# Side-chain preferences of a minibinder against a HicB family antitoxin

The target is a HicB family antitoxin from a type II toxin-antitoxin system of Nocardiopsis, or possibly one domain of it.

Target sequence: MNRVEHHYDAWCERDGRSWSIDVPDLRIHTYAHTLGEAEVMAGDAISGVLDVPLEDVRVSLHVQGADDTVSRAREARRARDLAVSREREALAGAIGALVEIGASQRDIALLLGISHQRVSQISAERSRGPGGRTPP

Starting 80-residue minibinder: NSSDKDNAIPRLVTRTLLPNGDVFFIVGFKLPNGDIVFVIAVIKAKDYDPDIEEDVLLEILVEMTIEDFYDFYERVPLPR

In silico complex, binder last:
């Protein structure tokens, strides 16, 4: 993107059946019935206050009283996703090396602790070369 | 307290046409201390005049939102 993004934190507090929302850096106060609505309200308010396109506004929602636990859960999910990606790469590398040594798919599966079907699938993906993964 | 909210200056912040033809508005009530309290209003498609003058529209939106603004203002922890 060629434009500067405007990223603000919006702090949400439960207030009866609504959310009270503050964007302290801009002294914005608003409310919403759901957190999805809160994100929209905060974004529109920021866009209006700064007079910038909505597409250049980014909002991070924080819930008062639970921000630490939500942040830890989000971080754990990101770490898991990264670990899954790294595992896939490591398995492909190991399978390739073991194939060059002459190990059978059965021996590779035993050593790596995965099914021989998964060894075969990963081996087939490596053999395809630059044609790689197709889009979803 | 009563002087701050009674001196709030309203302005129309956004006007968004919804897929069903209803129109969503955000009204900003700017307080003397610089804080802004945002309140929403929705005008149904059958009631919305797209040729309405903006100052007339704002008066209507303020009438629709003023009680929500006062109710919300009393719960907002504003700095002094």
């Amino acid at each position: 993107m060629n434009r500067v993004e405007h990223h603000y934190d919006a702090w949400c507090e439960r207030d009866g059946r609504s959310w009270s929302i503050d964007v302290p850096d801009l002294r914005i106060h608003t409310y919403a019935h759901t957190l999805g609505e809160a994100e929209v309200m905060a974004g529109d308010a920021i866009s209006g206050v700064l007079d910038v396109p909505l597409e250049d506004v980014r909002v991070s929602l924080h819930v008062q009283g639970a921000d630490d636990t939500v942040s830890r859960a989000r971080e754990a999910r990101r770490a898991r996703d990264l670990a899954v990606s790294r595992e896939r790469e490591a398995l492909a590398g190991a399978i390739g090396a073991l194939v060059e040594i002459g190990a059978s798919q059965r021996d590779i599966a035993l050593l790596l602790g995965i099914s021989h079907q998964r060894v075969s699938q990963i081996s087939a993906e490596r053999s395809r070369g630059p044609g790689g993964r197709t889009p979803p | 307290n009563s002087s701050d909210k009674d001196n709030a200056i309203p302005r129309l912040v956004t006007r968004t046409l919804l897929p069903n033809g209803d129109v969503f508005f955000i009204v900003g009530f700017k307080l003397p201390n610089g804080d802004i309290v945002f309140v929403i209003a929705v005008i149904k498609a059958k009631d919305y005049d797209p040729d309405i003058e903006e100052d007339v529209l704002l008066e209507i939106l303020v009438e629709m939102t003023i009680e929500d603004f006062y109710d919300f203002y009393e719960r907002v922890p504003l700095p002094r």

The site combines a strand and a helix. Binder strand 3 pairs with the target strand spanning R27 to Y31 through backbone hydrogen bonds, while side chains from the binder's sheet meet the target helix at M41, D44, A45 and V49. From binder helix 2, F72 covers target H29, T30 and Y31, and R75 forms a salt bridge with target D15.

All structures here are modeled, so every effect on binding is a prediction rather than a measurement. Mutations are always in the binder, and each trial is built on and compared with the running best, initially the starting design.

## 1. R11Y+F38W

R11, on strand 1, grazes target G48 and V49, while F38, on strand 3, rests against target I28, A45 and V49. Computed binding is essentially unchanged, and the pair is not kept. Y11 makes no lasting contact, and W38 retains the backbone hydrogen bonds but loses target V49. Binder I26 also loses target D44. The larger ring appears to offer little, although the two mutations could offset each other.

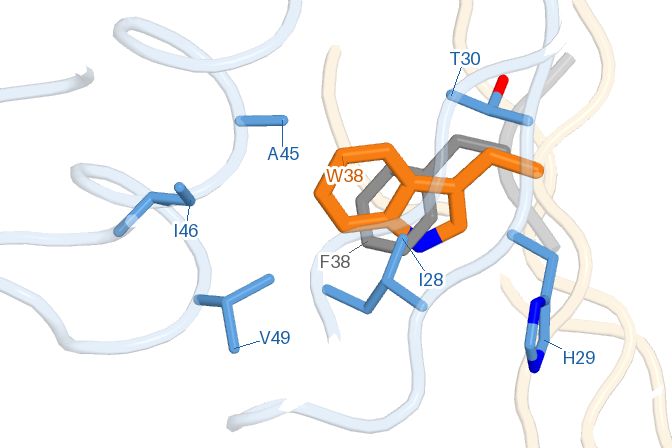
F38W beside target I28, H29, T30, A45, I46 and V49, with the old side chain gray, the new one orange and target residues blue. Here and below, any dashes link polar atoms that lie close in one sampled model; a bond that most other predictions lack is treated as absent in the text.

## 2. D35P

D35, on strand 3, forms a salt bridge with target R27 and a hydrogen bond with target H29. With proline, computed binding goes down. The model cannot place this variant reliably. Proline removes the charge and suits strands poorly, and either effect could be responsible.

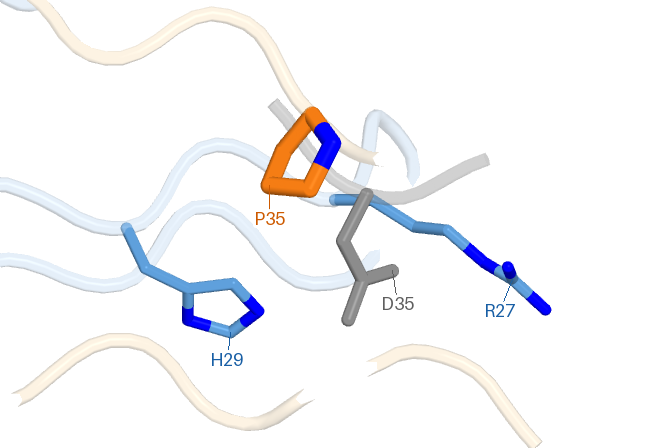
D35P with target R27 and H29.

## 3. F38K

Lysine replaces the ring lying among target I28, A45 and V49. The variant is inferior by the score, and its binding geometry is uncertain. A likely cause is the cost of burying a charge among nonpolar side chains.

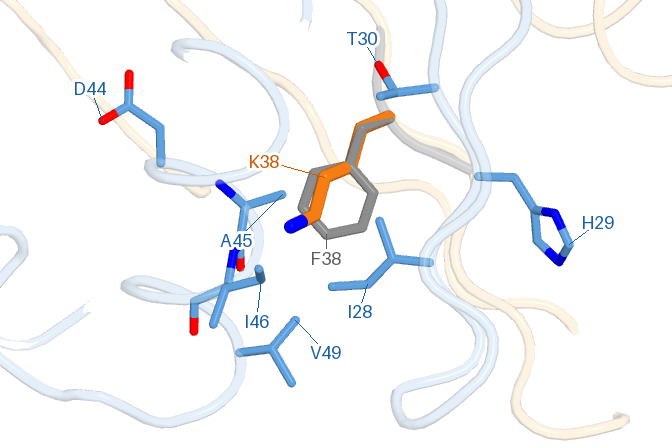
F38K, laid onto the earlier design's pose, near target I28, H29, T30, D44, A45, I46 and V49.

## 4. I26Y+D35L

I26, on strand 2, lies against target M41 and D44, while D35 engages target R27 and H29. Computed binding falls, and no dependable arrangement of the complex emerges. Leucine cannot form a salt bridge and tyrosine may crowd the target helix, but this trial does not separate the two effects.

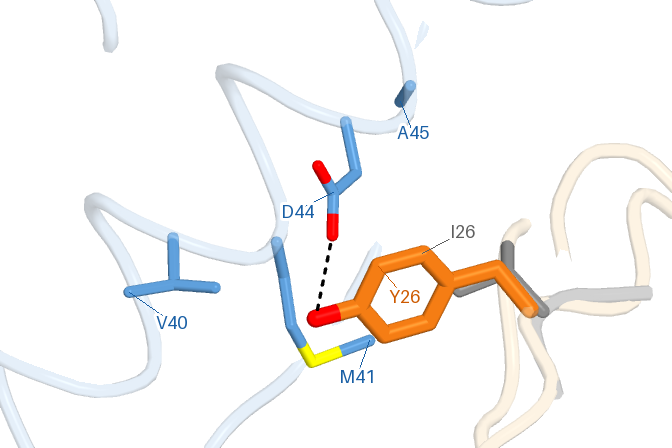
I26Y with target V40, M41, D44 and A45.

## 5. D35I+F38N

This pair alters both the polar link to target R27 and H29 and the nonpolar contact with target I28, A45 and V49. By the score, it is inferior to the running best. Its contacts cannot be assigned with confidence, but each new side chain plausibly has the opposite polarity to what its surroundings favor.

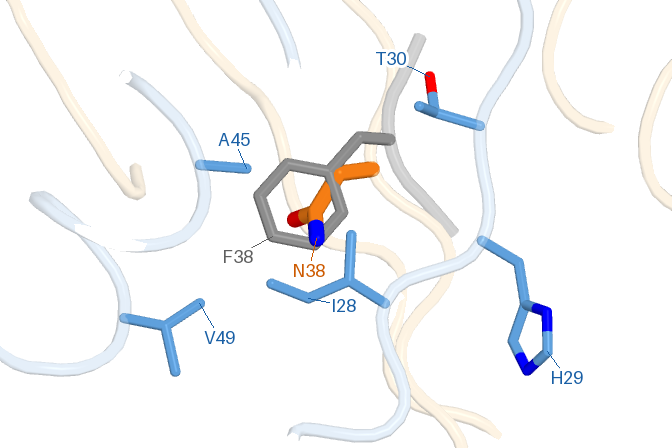
F38N with target I28, H29, T30, A45 and V49.

## 6. D35E+F38Q

Here the acid facing target R27 is lengthened, and the ring beside target I28, A45 and V49 becomes an amide. Computed binding goes down, with the binder's placement unresolved. Since the negative charge survives, suspicion falls on the polar glutamine, though the longer acid may also fit poorly.

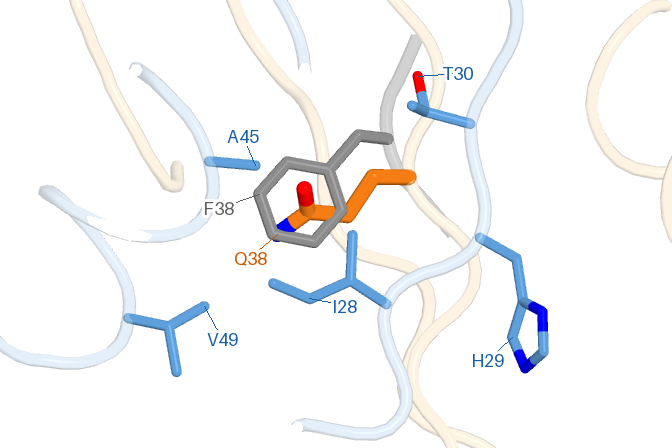
F38Q with target I28, H29, T30, A45 and V49.

## 7. V39W

V39, on strand 3, touches target Y31. Tryptophan proves inferior by the score, so the starting design remains the running best. There is no trustworthy model of the new contacts, but the indole may be too large for the space valine occupies.

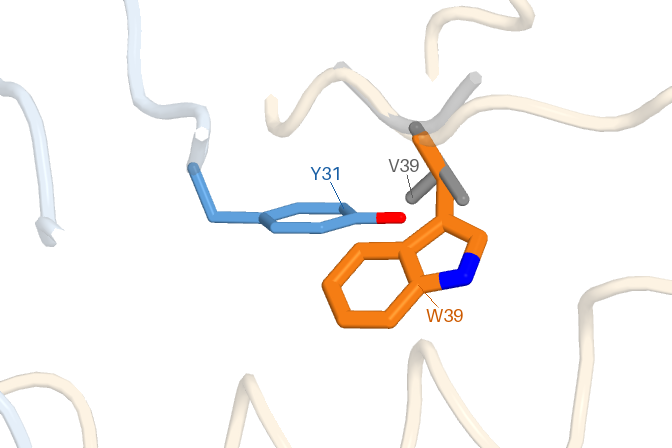
V39W with target Y31.

## 8. P77I

P77, at the end of helix 2, has no persistent contact with the target. Computed binding goes up, and P77I is carried forward. I77 now lies against target H29, a contact that neighboring binder L78 gives up. Isoleucine may cover the histidine ring more effectively, and removing proline may also ease the helix end.

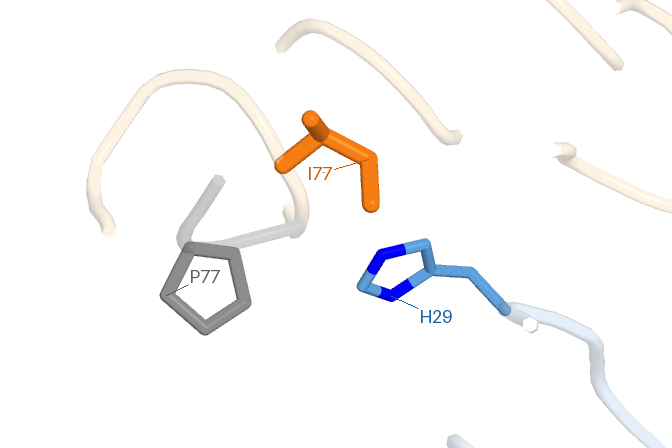
P77I with target H29.

## 9. F38A

Alanine trims the ring that contacts target I28, A45 and V49 to a methyl group. Computed binding rises sharply, and F38A joins the running best. A38 loses those side-chain contacts but keeps its backbone hydrogen bonds to target H29 and T30, while binder V13 gains contact with target G48.

The ring may have been holding the sheet away from the target helix. A tight, nonpolar space would fit the whole series at this position: aromatics are tolerated, variants with long or polar nonaromatic side chains fare worse, and alanine allows the closest approach.

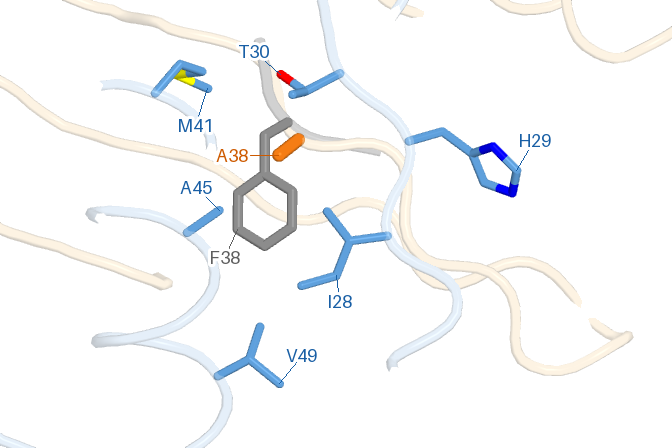
F38A with target I28, H29, T30, M41, A45 and V49.

## 10. F24W

In the running best, F24 on strand 2 only brushes target M41 and D44. Tryptophan leaves computed binding about level and is not retained. W24 finds no stable partner, and a backbone hydrogen bond between binder I40 and target Y31 disappears. Neither contact seems essential.

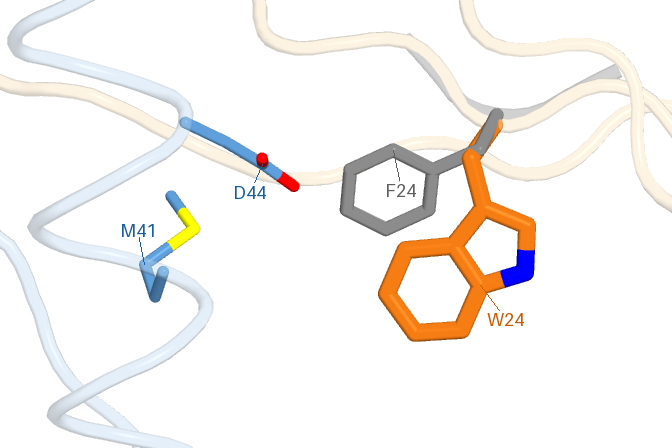
F24W with target M41 and D44.

## 11. I26Y

The isoleucine against target M41 and D44 now becomes tyrosine with no accompanying mutation. The result is inferior by the score, even though Y26 keeps both contacts, reaches target A45 and hydrogen-bonds to the backbone of target M41. Binder F24 also settles against that methionine. These gains do not explain the decline, which might reflect strain or the cost of burying a hydroxyl group.

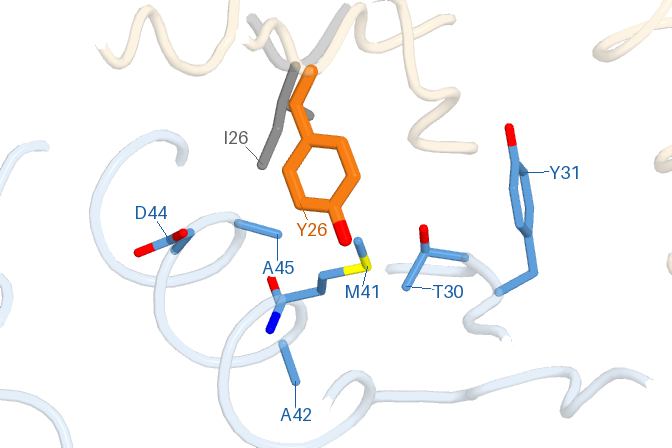
I26Y with target T30, Y31, M41, A42, D44 and A45.

## 12. V76R

V76, on helix 2, makes glancing contact with target D15 and S20. Computed binding hardly moves, and valine stays. R76 lies against both residues, hydrogen-bonds to target S20 and forms a salt bridge with target E13. The cost of desolvating and ordering a long side chain may cancel these additions.

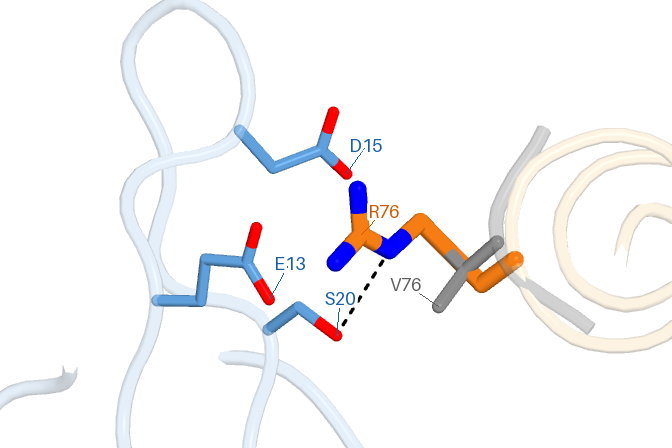
V76R with target E13, D15 and S20.

## 13. F24G

Glycine removes the side chain that skims target M41 and D44. By the score, the variant is comparable to the running best, which stands. As with tryptophan, position 24 loses touch with the target, and binder I40 loses its hydrogen bond to target Y31. Tolerance of both size extremes suggests that this side chain contributes little.

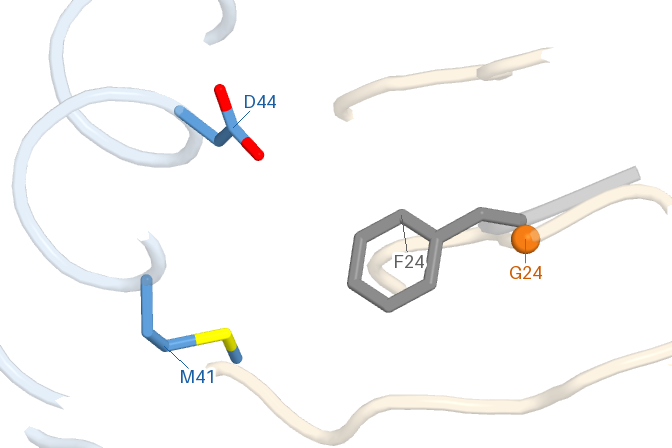
F24G with target M41 and D44.

## 14. V13I

V13, on strand 1, sits against target G48. Computed binding holds steady with isoleucine, which is not adopted. I13 reaches target V49 as well, but valine apparently already supplies the useful contact.

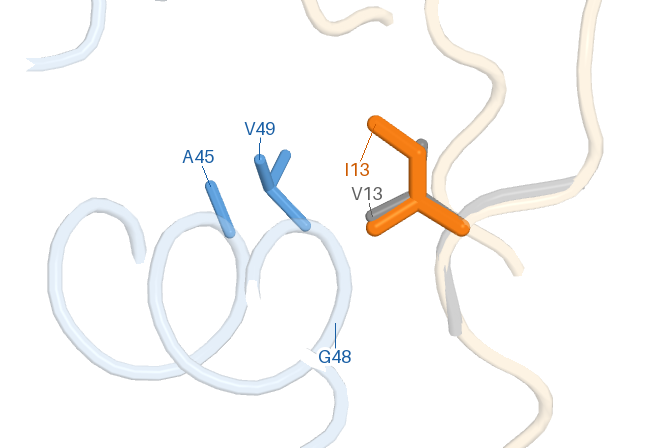
V13I with target A45, G48 and V49.

## 15. T16K+I40M

T16, on strand 1, has no regular target partner, while I40, on strand 3, touches target M41 and makes a backbone hydrogen bond to target Y31. The double mutant is superior by the score, and both mutations are carried forward.

K16 forms a salt bridge with target D44, and M40 stays against target M41 without the hydrogen bond. Elsewhere in the binder, V13 reaches target A45, T14 hydrogen-bonds to the backbone of target D44, and F24 closes on target M41. Charge pairing and a flexible nonpolar side chain may seat the sheet more snugly on the helix, but neither mutation can be credited alone.

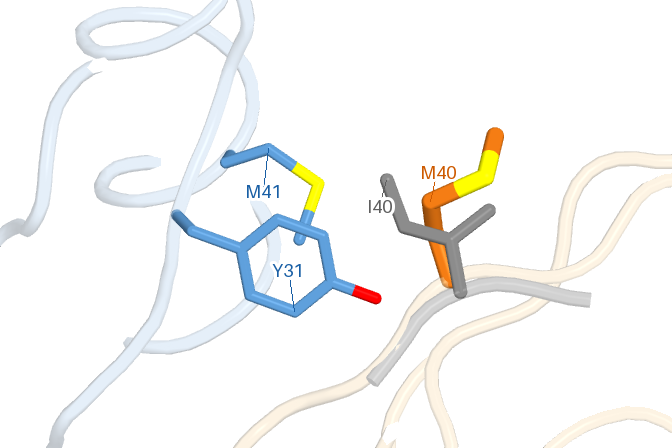
I40M with target Y31 and M41.

## 16. R80L

R80, the binder's terminal loop residue, has only marginal contact with target H29. Leucine produces no appreciable change in computed binding and is not kept. Its contact is equally slight, suggesting that the terminus is peripheral to the interface.

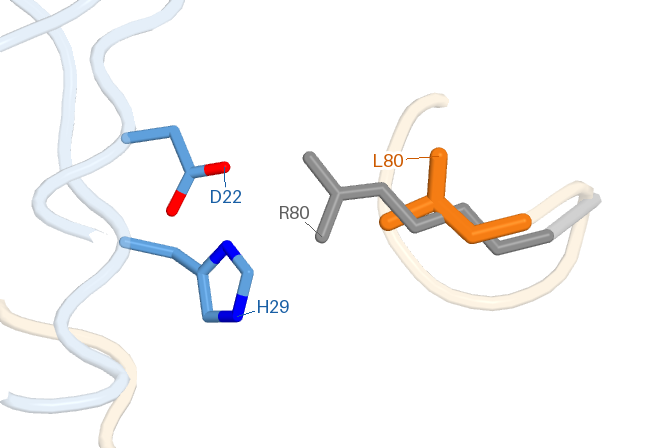
R80L with target D22 and H29.

## The resulting design and the target's preferences

The best design overall carries T16K+F38A+I40M+P77I. It is far superior to the start by the score, and its interface is predicted with confidence.

Final sequence: NSSDKDNAIPRLVTRKLLPNGDVFFIVGFKLPNGDIVAVMAVIKAKDYDPDIEEDVLLEILVEMTIEDFYDFYERVILPR

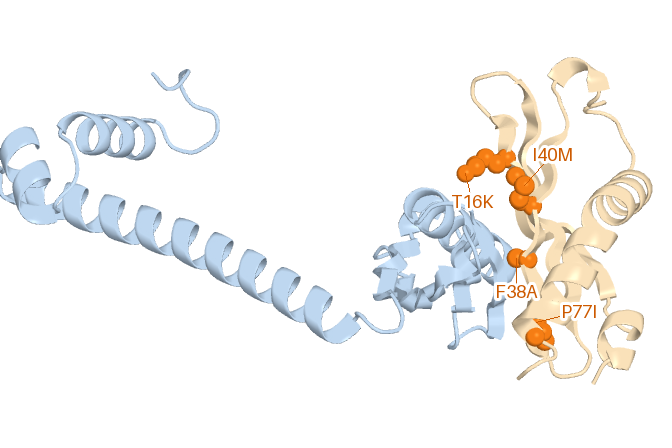
The final complex, with the target pale blue, the binder pale orange and side chains that differ from the start as orange spheres.

The predictions favor a binder strand that pairs with target R27 to T30 through the backbones of I36 and A38. The clearest preference is for a small nonpolar residue, alanine, at binder position 38. Aspartate at 35 complements target R27 and H29, and every variant replacing it fares worse, although only proline is tested alone. A compact valine at 39 suits target Y31.

Against the target helix, the favored binder surface is largely aliphatic, with V13, I26 and M40, while K16 and T14 provide polar partners for target D44. The evidence supports K16 and M40 only as a pair. On binder helix 2, isoleucine at 77 is favored beside target H29. Binder F72 and R75 also contact the target in both the starting and final designs, though they are never varied.

The predictions argue against bulk or polarity at binder position 38, proline at 35, and large aromatics at 26 or 39. They show little return from the substitutions tried at 13, 24, 76 and 80. Close fit between sheet and helix appears to matter more than simply adding contacts.